Biochemist: A tyrosine sits in a loop just past a helix, beside a largely hydrophobic patch on our target, an HTH araC/xylS-type domain-containing protein from Acidobacteriaceae.

The target sequence is: MGIRPKLFARIARFEAALEHKVRFSLRPWSEVAHEFGYYDQMHMVHDFADFTGVTPSETLNQLEAVYVEQIKSLREQKPASTAEDPVRLVF

The starting nanobody is: QVQLQESGGGLVQPGGSLRLSCAASGSGARIVQMGWYRQAPGKQREQVATILFRVLPFYADSVKGRFTISRDNAKNTVYLQMNSLKPEDTAVYYCNALVFDRDDERYESWGQGTQVTVSS

Computed backbone of the complex, before any changes:
Amino acid sequence: MGIRPKLFARIARFEAALEHKVRFSLRPWSEVAHEFGYYDQMHMVHDFADFTGVTPSETLNQLEAVYVEQIKSLREQKPASTAEDPVRLVF
Amino acid sequence: QVQLQESGGGLVQPGGSLRLSCAASGSGARIVQMGWYRQAPGKQREQVATILFRVLPFYADSVKGRFTISRDNAKNTVYLQMNSLKPEDTAVYYCNALVFDRDDERYESWGQGTQVTVSS
Repeated sequence: MGIRPKLFARIARFEAALEHKVRFSLRPWSEVAHEFGYYDQMHMVHDFADFTGVTPSETLNQLEAVYVEQIKSLREQKPASTAEDPVRLVF
Repeated sequence: QVQLQESGGGLVQPGGSLRLSCAASGSGARIVQMGWYRQAPGKQREQVATILFRVLPFYADSVKGRFTISRDNAKNTVYLQMNSLKPEDTAVYYCNALVFDRDDERYESWGQGTQVTVSS
């Protein structure tokens, strides 16, 4: 029971960090790790390996290759702020 | 090159449950997303549930709270647990994979579909 809330929090942080890097692709991964509360970049790398099977940079490369138009659209928009569902990594 | 095989469909009464499975096979390809779409007679195919990478699910509003998608990476298999089934869930359910192959080309792979019928 207690493990599910902890895992949920890890996944939520991972998704937020990835979404941020998708939107702000020039921000270094080290800055992303700091901003989203990872202890360091290696801590974030471990979560990405667990959740995607690859490194953060390769995760982004795979996402960019598969979702070209959707990522372009996200990068042209401001962060989610509407009464509708927040923008998520949904493709 | 990725091939998808669905199973688990059938006839069930309203309020019942079914679990769909979709096994992916093929070499040299990276599967970025797997999921389920459905098509009822006379309607367009619609997204039901997808799972991005290993852990990020998405659900159509019509199935939230009733359906759960999960993925077993060791078996390269995605599951759709469908609970509290309603007649409007009747459709052919298709497995889908978004794939990035070894030549850096993306493509979609689709299963052949499995019929789910919710009826008294």

How do they meet?

Structural biologist: That tyrosine is the target's Tyr67, and it hydrogen-bonds to Gln33 in the binder's CDR1, numbering sequentially along each chain rather than by an antibody scheme. CDR2 covers the patch around target Phe14, Phe51 and Leu63, while CDR3 lies against target Ala65 through Tyr67. All these structures and outcomes are computed, with no experimental confirmation.

Biochemist: How does F53K, in CDR2, affect the favourability of binding?

Structural biologist: It is predicted to drop sharply. Binder Phe53 rests against target Thr52, Thr59 and Leu63, and with lysine no reliable pose emerges. A charge probably suits this greasy surface poorly. The starting design remains our reference, meaning the best so far.

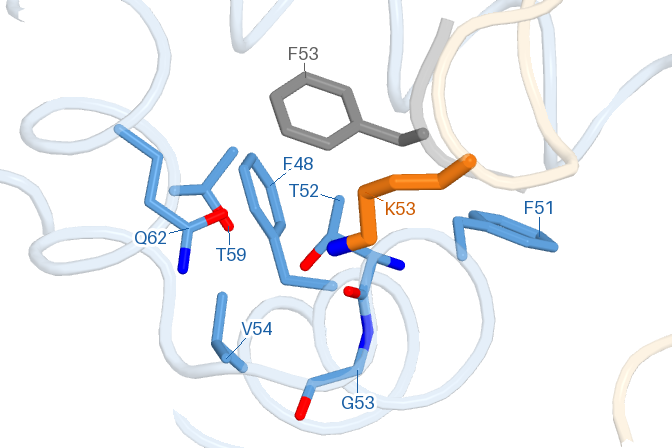
F53K is overlaid on the earlier pose, with the old side chain gray, the new one orange and target residues, including Thr52 and Thr59, blue. Only one of the repeated predictions is pictured each time, with dashes for its possible hydrogen bonds; a bond that most other predictions lack is treated as absent in the text.

Biochemist: What is the expected effect of V32S, in CDR1?

Structural biologist: It is expected to diminish binding greatly. Binder Val32 touches target Gln62 and Val66, whereas the serine variant cannot be placed with confidence. Serine is smaller and polar, so it likely gives up useful nonpolar contact.

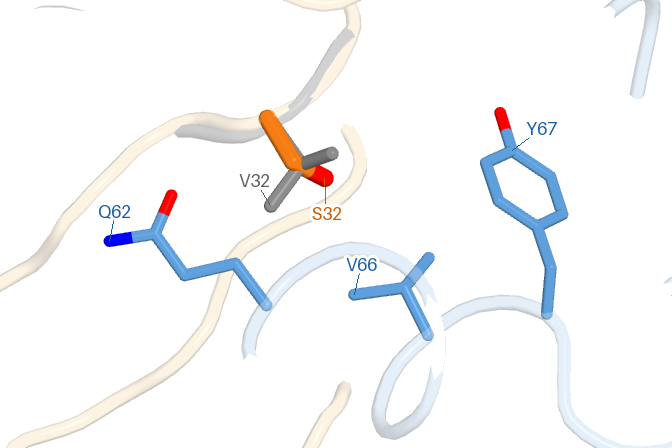
V32S is overlaid on the earlier pose near target Gln62, Val66 and Tyr67.

Biochemist: Is P57Q, in CDR2, better, worse or the same as the reference?

Structural biologist: Better, by prediction, so it is carried forward. Neither proline nor glutamine holds a lasting contact with the target here, though binder Arg106 now also reaches target Ala65. Removing proline may relax the loop, but the local contacts don't explain the gain.

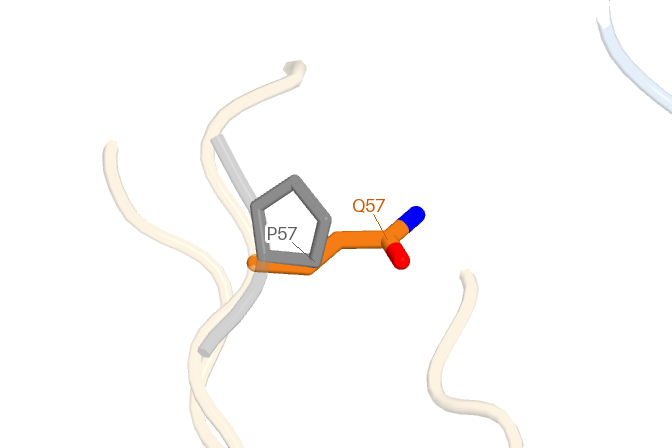
P57Q is shown with no target residue close enough to draw.

Biochemist: Where does R106M, in CDR3, land relative to this new reference?

Structural biologist: Far below it in the predictions. Binder Arg106 lies along target Ala65 and Val66 and hydrogen-bonds to the Val66 backbone. With methionine the docking becomes uncertain, perhaps because that side chain cannot donate the bond.

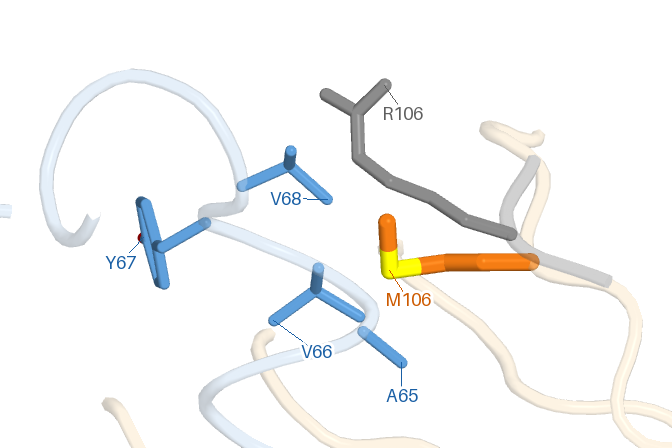
R106M is overlaid on the earlier pose beside target Ala65 and Val66.

Biochemist: Does F58W, in CDR2, sacrifice binding strength?

Structural biologist: Yes, much of the predicted strength goes. In the reference, binder Phe58 sits against target Phe91. Tryptophan only grazes target Tyr67 and Gln70, and the pose shifts, separating binder Leu52 from target Phe91 and binder Arg106 from target Ala65. The larger ring may not fit the original arrangement.

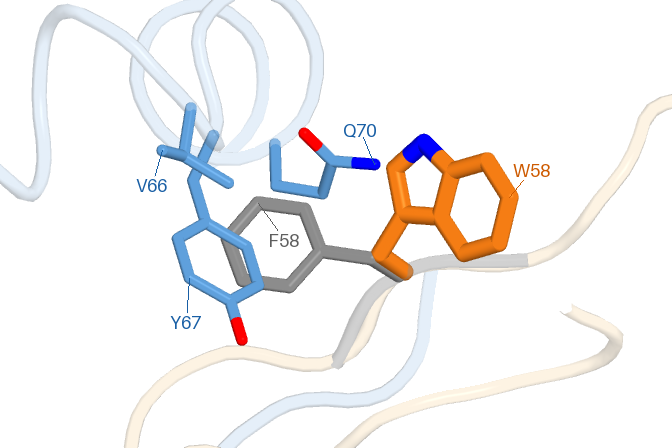
F58W is shown near target Tyr67 and Gln70, with the old binder overlaid on the new pose.

Biochemist: Should L56I, also in CDR2, go into affinity maturation?

Structural biologist: No, it is predicted to weaken binding. Both isomers contact target Phe14 and Glu15. Binder Phe58 gains target Val90 and binder Phe100 gains target Gln62, while binder Arg106 loses target Ala65. These exchanges offer no clear explanation, though branching nearer the backbone may be less comfortable here.

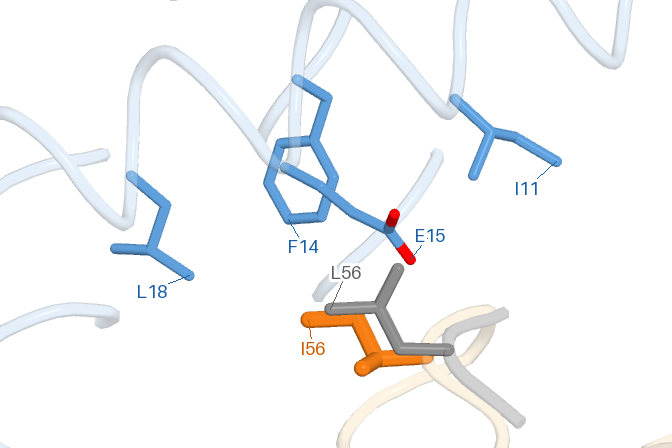
L56I is shown beside target Phe14 and Glu15.

Biochemist: What does R54K, in the same loop, do to the favourability of binding?

Structural biologist: The computed favourability falls steeply. Binder Arg54 contacts target Phe51 and Thr52, pairs backbone to backbone with Phe51, and hydrogen-bonds to the backbone of target Asp50. Lysine keeps only the Phe51 interactions, although binder Phe100 picks up target Gln62. Positive charge alone apparently cannot replace arginine's broad guanidinium group.

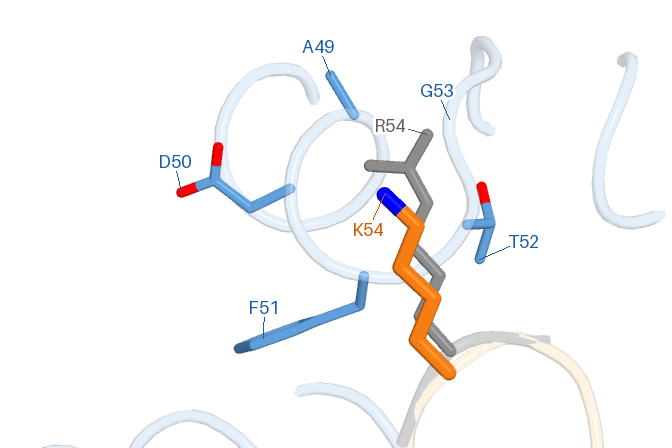
R54K is shown with target Asp50, Phe51 and Thr52.

Biochemist: What should we expect from Q33Y, in CDR1?

Structural biologist: Much weaker binding is expected. Binder Gln33 makes the hydrogen bond to target Tyr67, and the variant has no trustworthy pose. A bulky, rigid ring probably cannot put its hydroxyl where the amide sits.

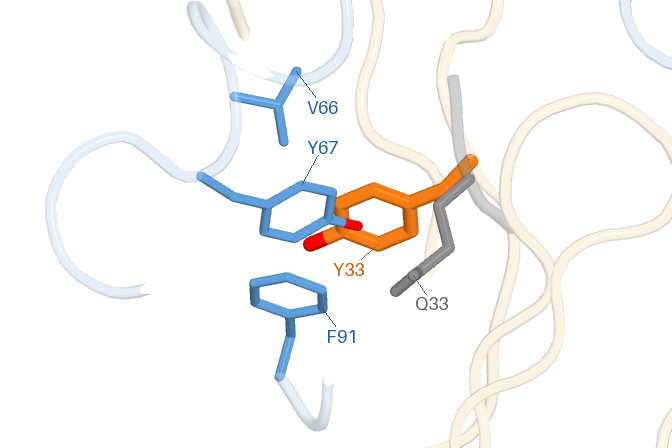
Q33Y is shown near target Val66, Tyr67 and Phe91.

Biochemist: Back in CDR2, is F58N better or worse than the reference?

Structural biologist: It is predicted to be better, and becomes the reference. Where binder Phe58 leans on target Phe91, asparagine hydrogen-bonds to target Arg88 and the backbone of target Leu89. The backbone of binder Gln57 also bonds to that arginine. A compact polar group seems to suit this target loop better than either aromatic ring.

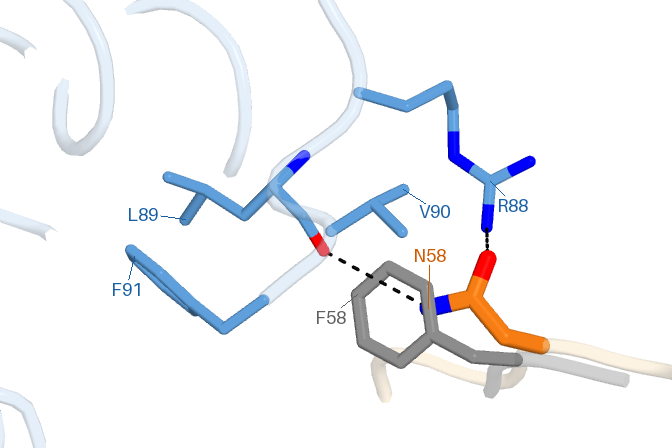
F58N is shown alongside target Arg88, Leu89, Val90 and Phe91.

Biochemist: Where does the step to L98T, in CDR3, land?

Structural biologist: Far below the reference, as modelled. Binder Leu98 covers target Val66 and Tyr67, but threonine merely brushes Val66, probably for lack of nonpolar reach. Binder Gln57 loses target Arg88, and binder Arg106 loses a contact with target Val68. New contacts from CDR2 to target Tyr67 and Phe91 do not compensate.

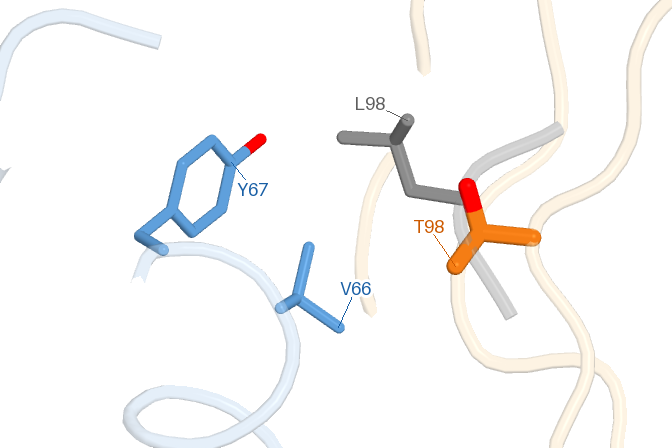
L98T is shown beside target Val66 and Tyr67.

Biochemist: Does F100Y, further along CDR3, cost binding strength?

Structural biologist: Yes, the predicted cost is large. Either ring touches target Ala65, but with tyrosine the pose moves, parting binder Leu98 from target Tyr67 and binder Gln57 from target Arg88. The added hydroxyl may be hard to accommodate.

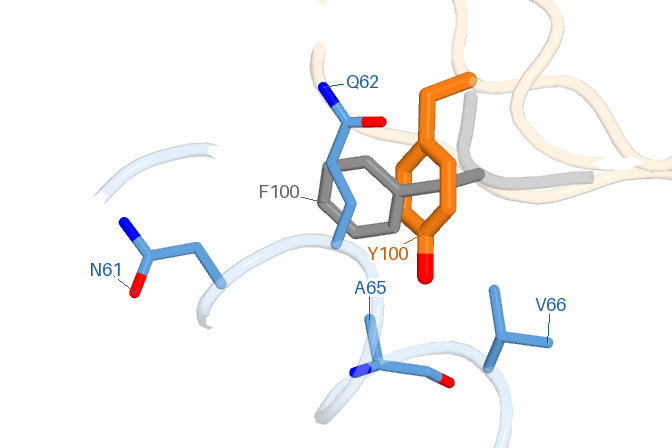
F100Y is shown near target Gln62, Ala65 and Val66.

Biochemist: Does the CDR2 mutation Q57Y belong in a maturation round?

Structural biologist: No, it severely undermines modelled binding. The backbone bond from binder Gln57 to target Arg88 disappears, and tyrosine finds no stable partner. Binder Arg106 loses target Val68, though binder Leu52 gains target Tyr67 and binder Asn58 bonds to the backbone of target Phe91. As with proline, the effect may come through loop shape.

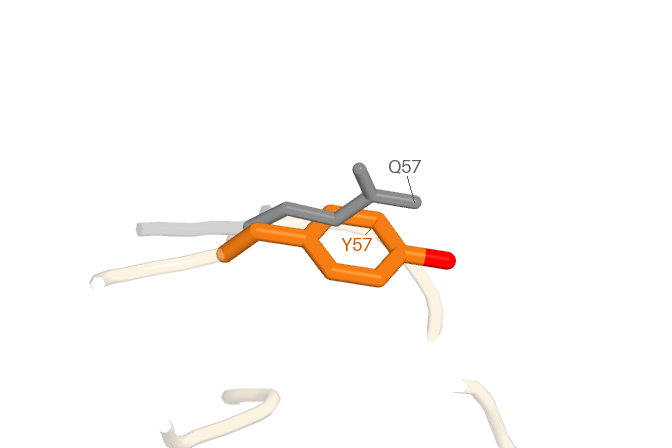
Q57Y is shown with no target residue near enough to include.

Biochemist: How does F100I, in CDR3, change the favourability of binding?

Structural biologist: It goes up in the prediction, and this variant becomes the reference. Binder Phe100 reaches only target Ala65, while isoleucine fits against Gln62, Ala65 and Val66 of that helix. Binder Arg106 gives up target Val68. A compact, branched side chain appears to match the helical surface better than phenylalanine or tyrosine.

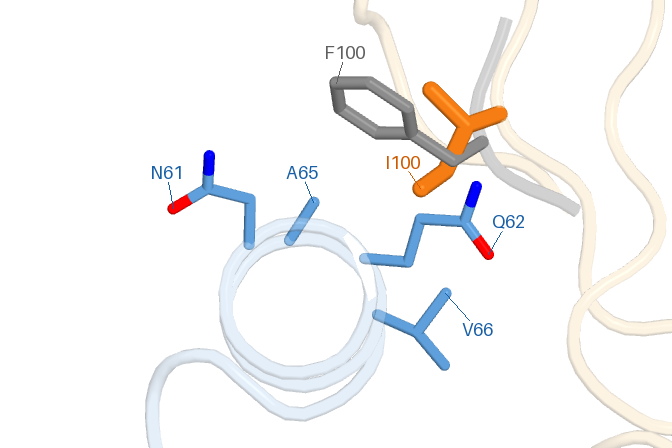
F100I is shown with target Gln62, Ala65 and Val66.

Biochemist: What effect is expected from R30T, in CDR1?

Structural biologist: Binding is expected to be far weaker. Binder Arg30 forms a salt bridge with target Glu58, and with threonine the binder's placement is unresolved. A short, neutral side chain cannot make that ion pair, which plausibly accounts for the loss.

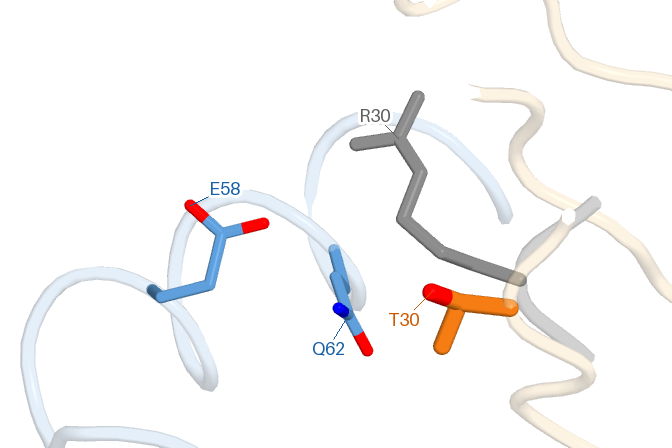
R30T is overlaid on the earlier pose near target Glu58 and Gln62.

Biochemist: Is R54S, in CDR2, better, worse or the same?

Structural biologist: Worse, according to the prediction. Serine keeps the backbone pairing with target Phe51 and adds another hydrogen bond to that backbone, while binder Val32 gains contact with target Gln62. Like lysine, however, it loses arginine's contacts with target Asp50 and Thr52, which suggests those matter.

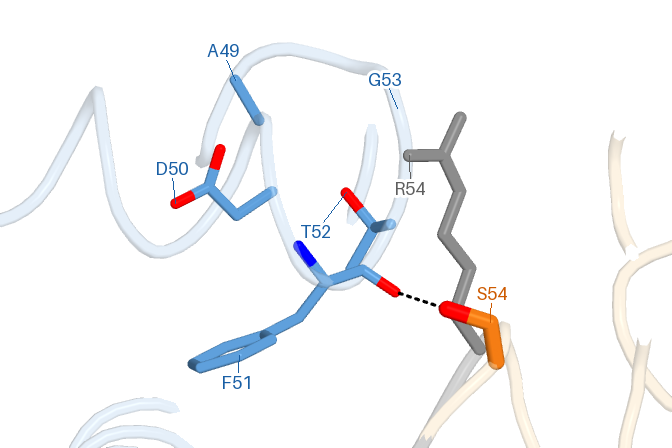
R54S is shown beside target Asp50, Phe51 and Thr52.

Biochemist: Where does the neighbouring mutation F53Y stand against the reference?

Structural biologist: Its computed standing is far lower. Tyrosine retains phenylalanine's contacts with target Thr52, Thr59 and Leu63, adding hydrogen bonds to the Thr59 backbone and target Gln62. Binder Leu52 also gains target Tyr67 and Phe91. Yet binder Arg54 loses target Thr52, and binder Ile100 loses target Ala65. Accommodating the hydroxyl may cost more than its bonds return.

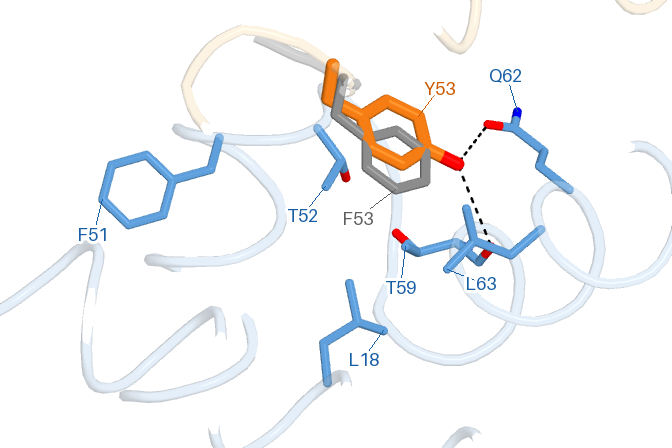
F53Y is shown among target Thr52, Thr59, Gln62 and Leu63.

Biochemist: Does F53M sacrifice strength?

Structural biologist: Yes, a great deal of predicted strength. The binder adopts a different pose, in which methionine leaves the threonines that phenylalanine touches and meets target Phe14, Glu15, Leu18, Leu63 and Phe91, its backbone bonding to target Tyr67. Hydrophobicity alone seems insufficient to hold the original arrangement.

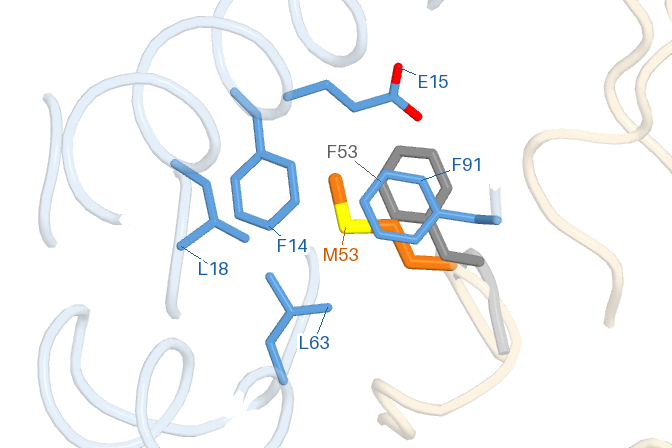
F53M is shown near target Phe14, Leu18 and Leu63, with the old binder overlaid on the new pose.

Biochemist: Which design comes out best overall?

Structural biologist: The one carrying P57Q, F58N and F100I. It is predicted to bind far better than the start, with a confidently modelled interface.

Its sequence is: QVQLQESGGGLVQPGGSLRLSCAASGSGARIVQMGWYRQAPGKQREQVATILFRVLQNYADSVKGRFTISRDNAKNTVYLQMNSLKPEDTAVYYCNALVIDRDDERYESWGQGTQVTVSS

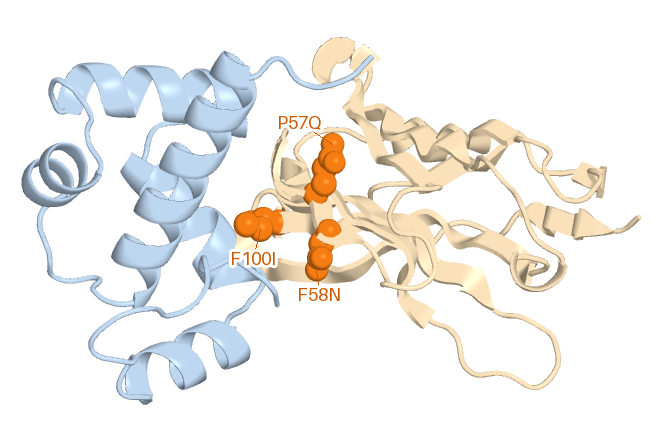
The whole final complex is shown with the target pale blue, the binder pale orange and the side chains changed by P57Q, F58N and F100I as orange spheres.

Biochemist: So what does this target want from a binder?

Structural biologist: The predictions favor a closely fitted hydrophobic centre. In CDR2, that means Phe53 against target Thr52, Thr59 and Leu63, and Leu56 against target Phe14 and Glu15. Binder Leu52 and Val55 add nonpolar contact, though no step tests them. Around target Val66, the preference is for aliphatic side chains: binder Val32, Leu98 and Ile100.

Around that centre, they favor specific polar partners: binder Arg30 for target Glu58, binder Gln33 for target Tyr67, and binder Arg54 and Arg106 for the target backbone at Asp50 and Val66, respectively. Near target Arg88, they prefer binder Gln57 and Asn58, although the asparagine's hydrogen bonds do not persist in the final model.

They disfavor charge, a hydroxyl or a flexible chain in place of binder Phe53, small polar residues at binder positions 32 and 98, and large aromatic rings at 33, 57, 58 and 100. Even conservative swaps, such as lysine for Arg54 or isoleucine for Leu56, are predicted to weaken binding.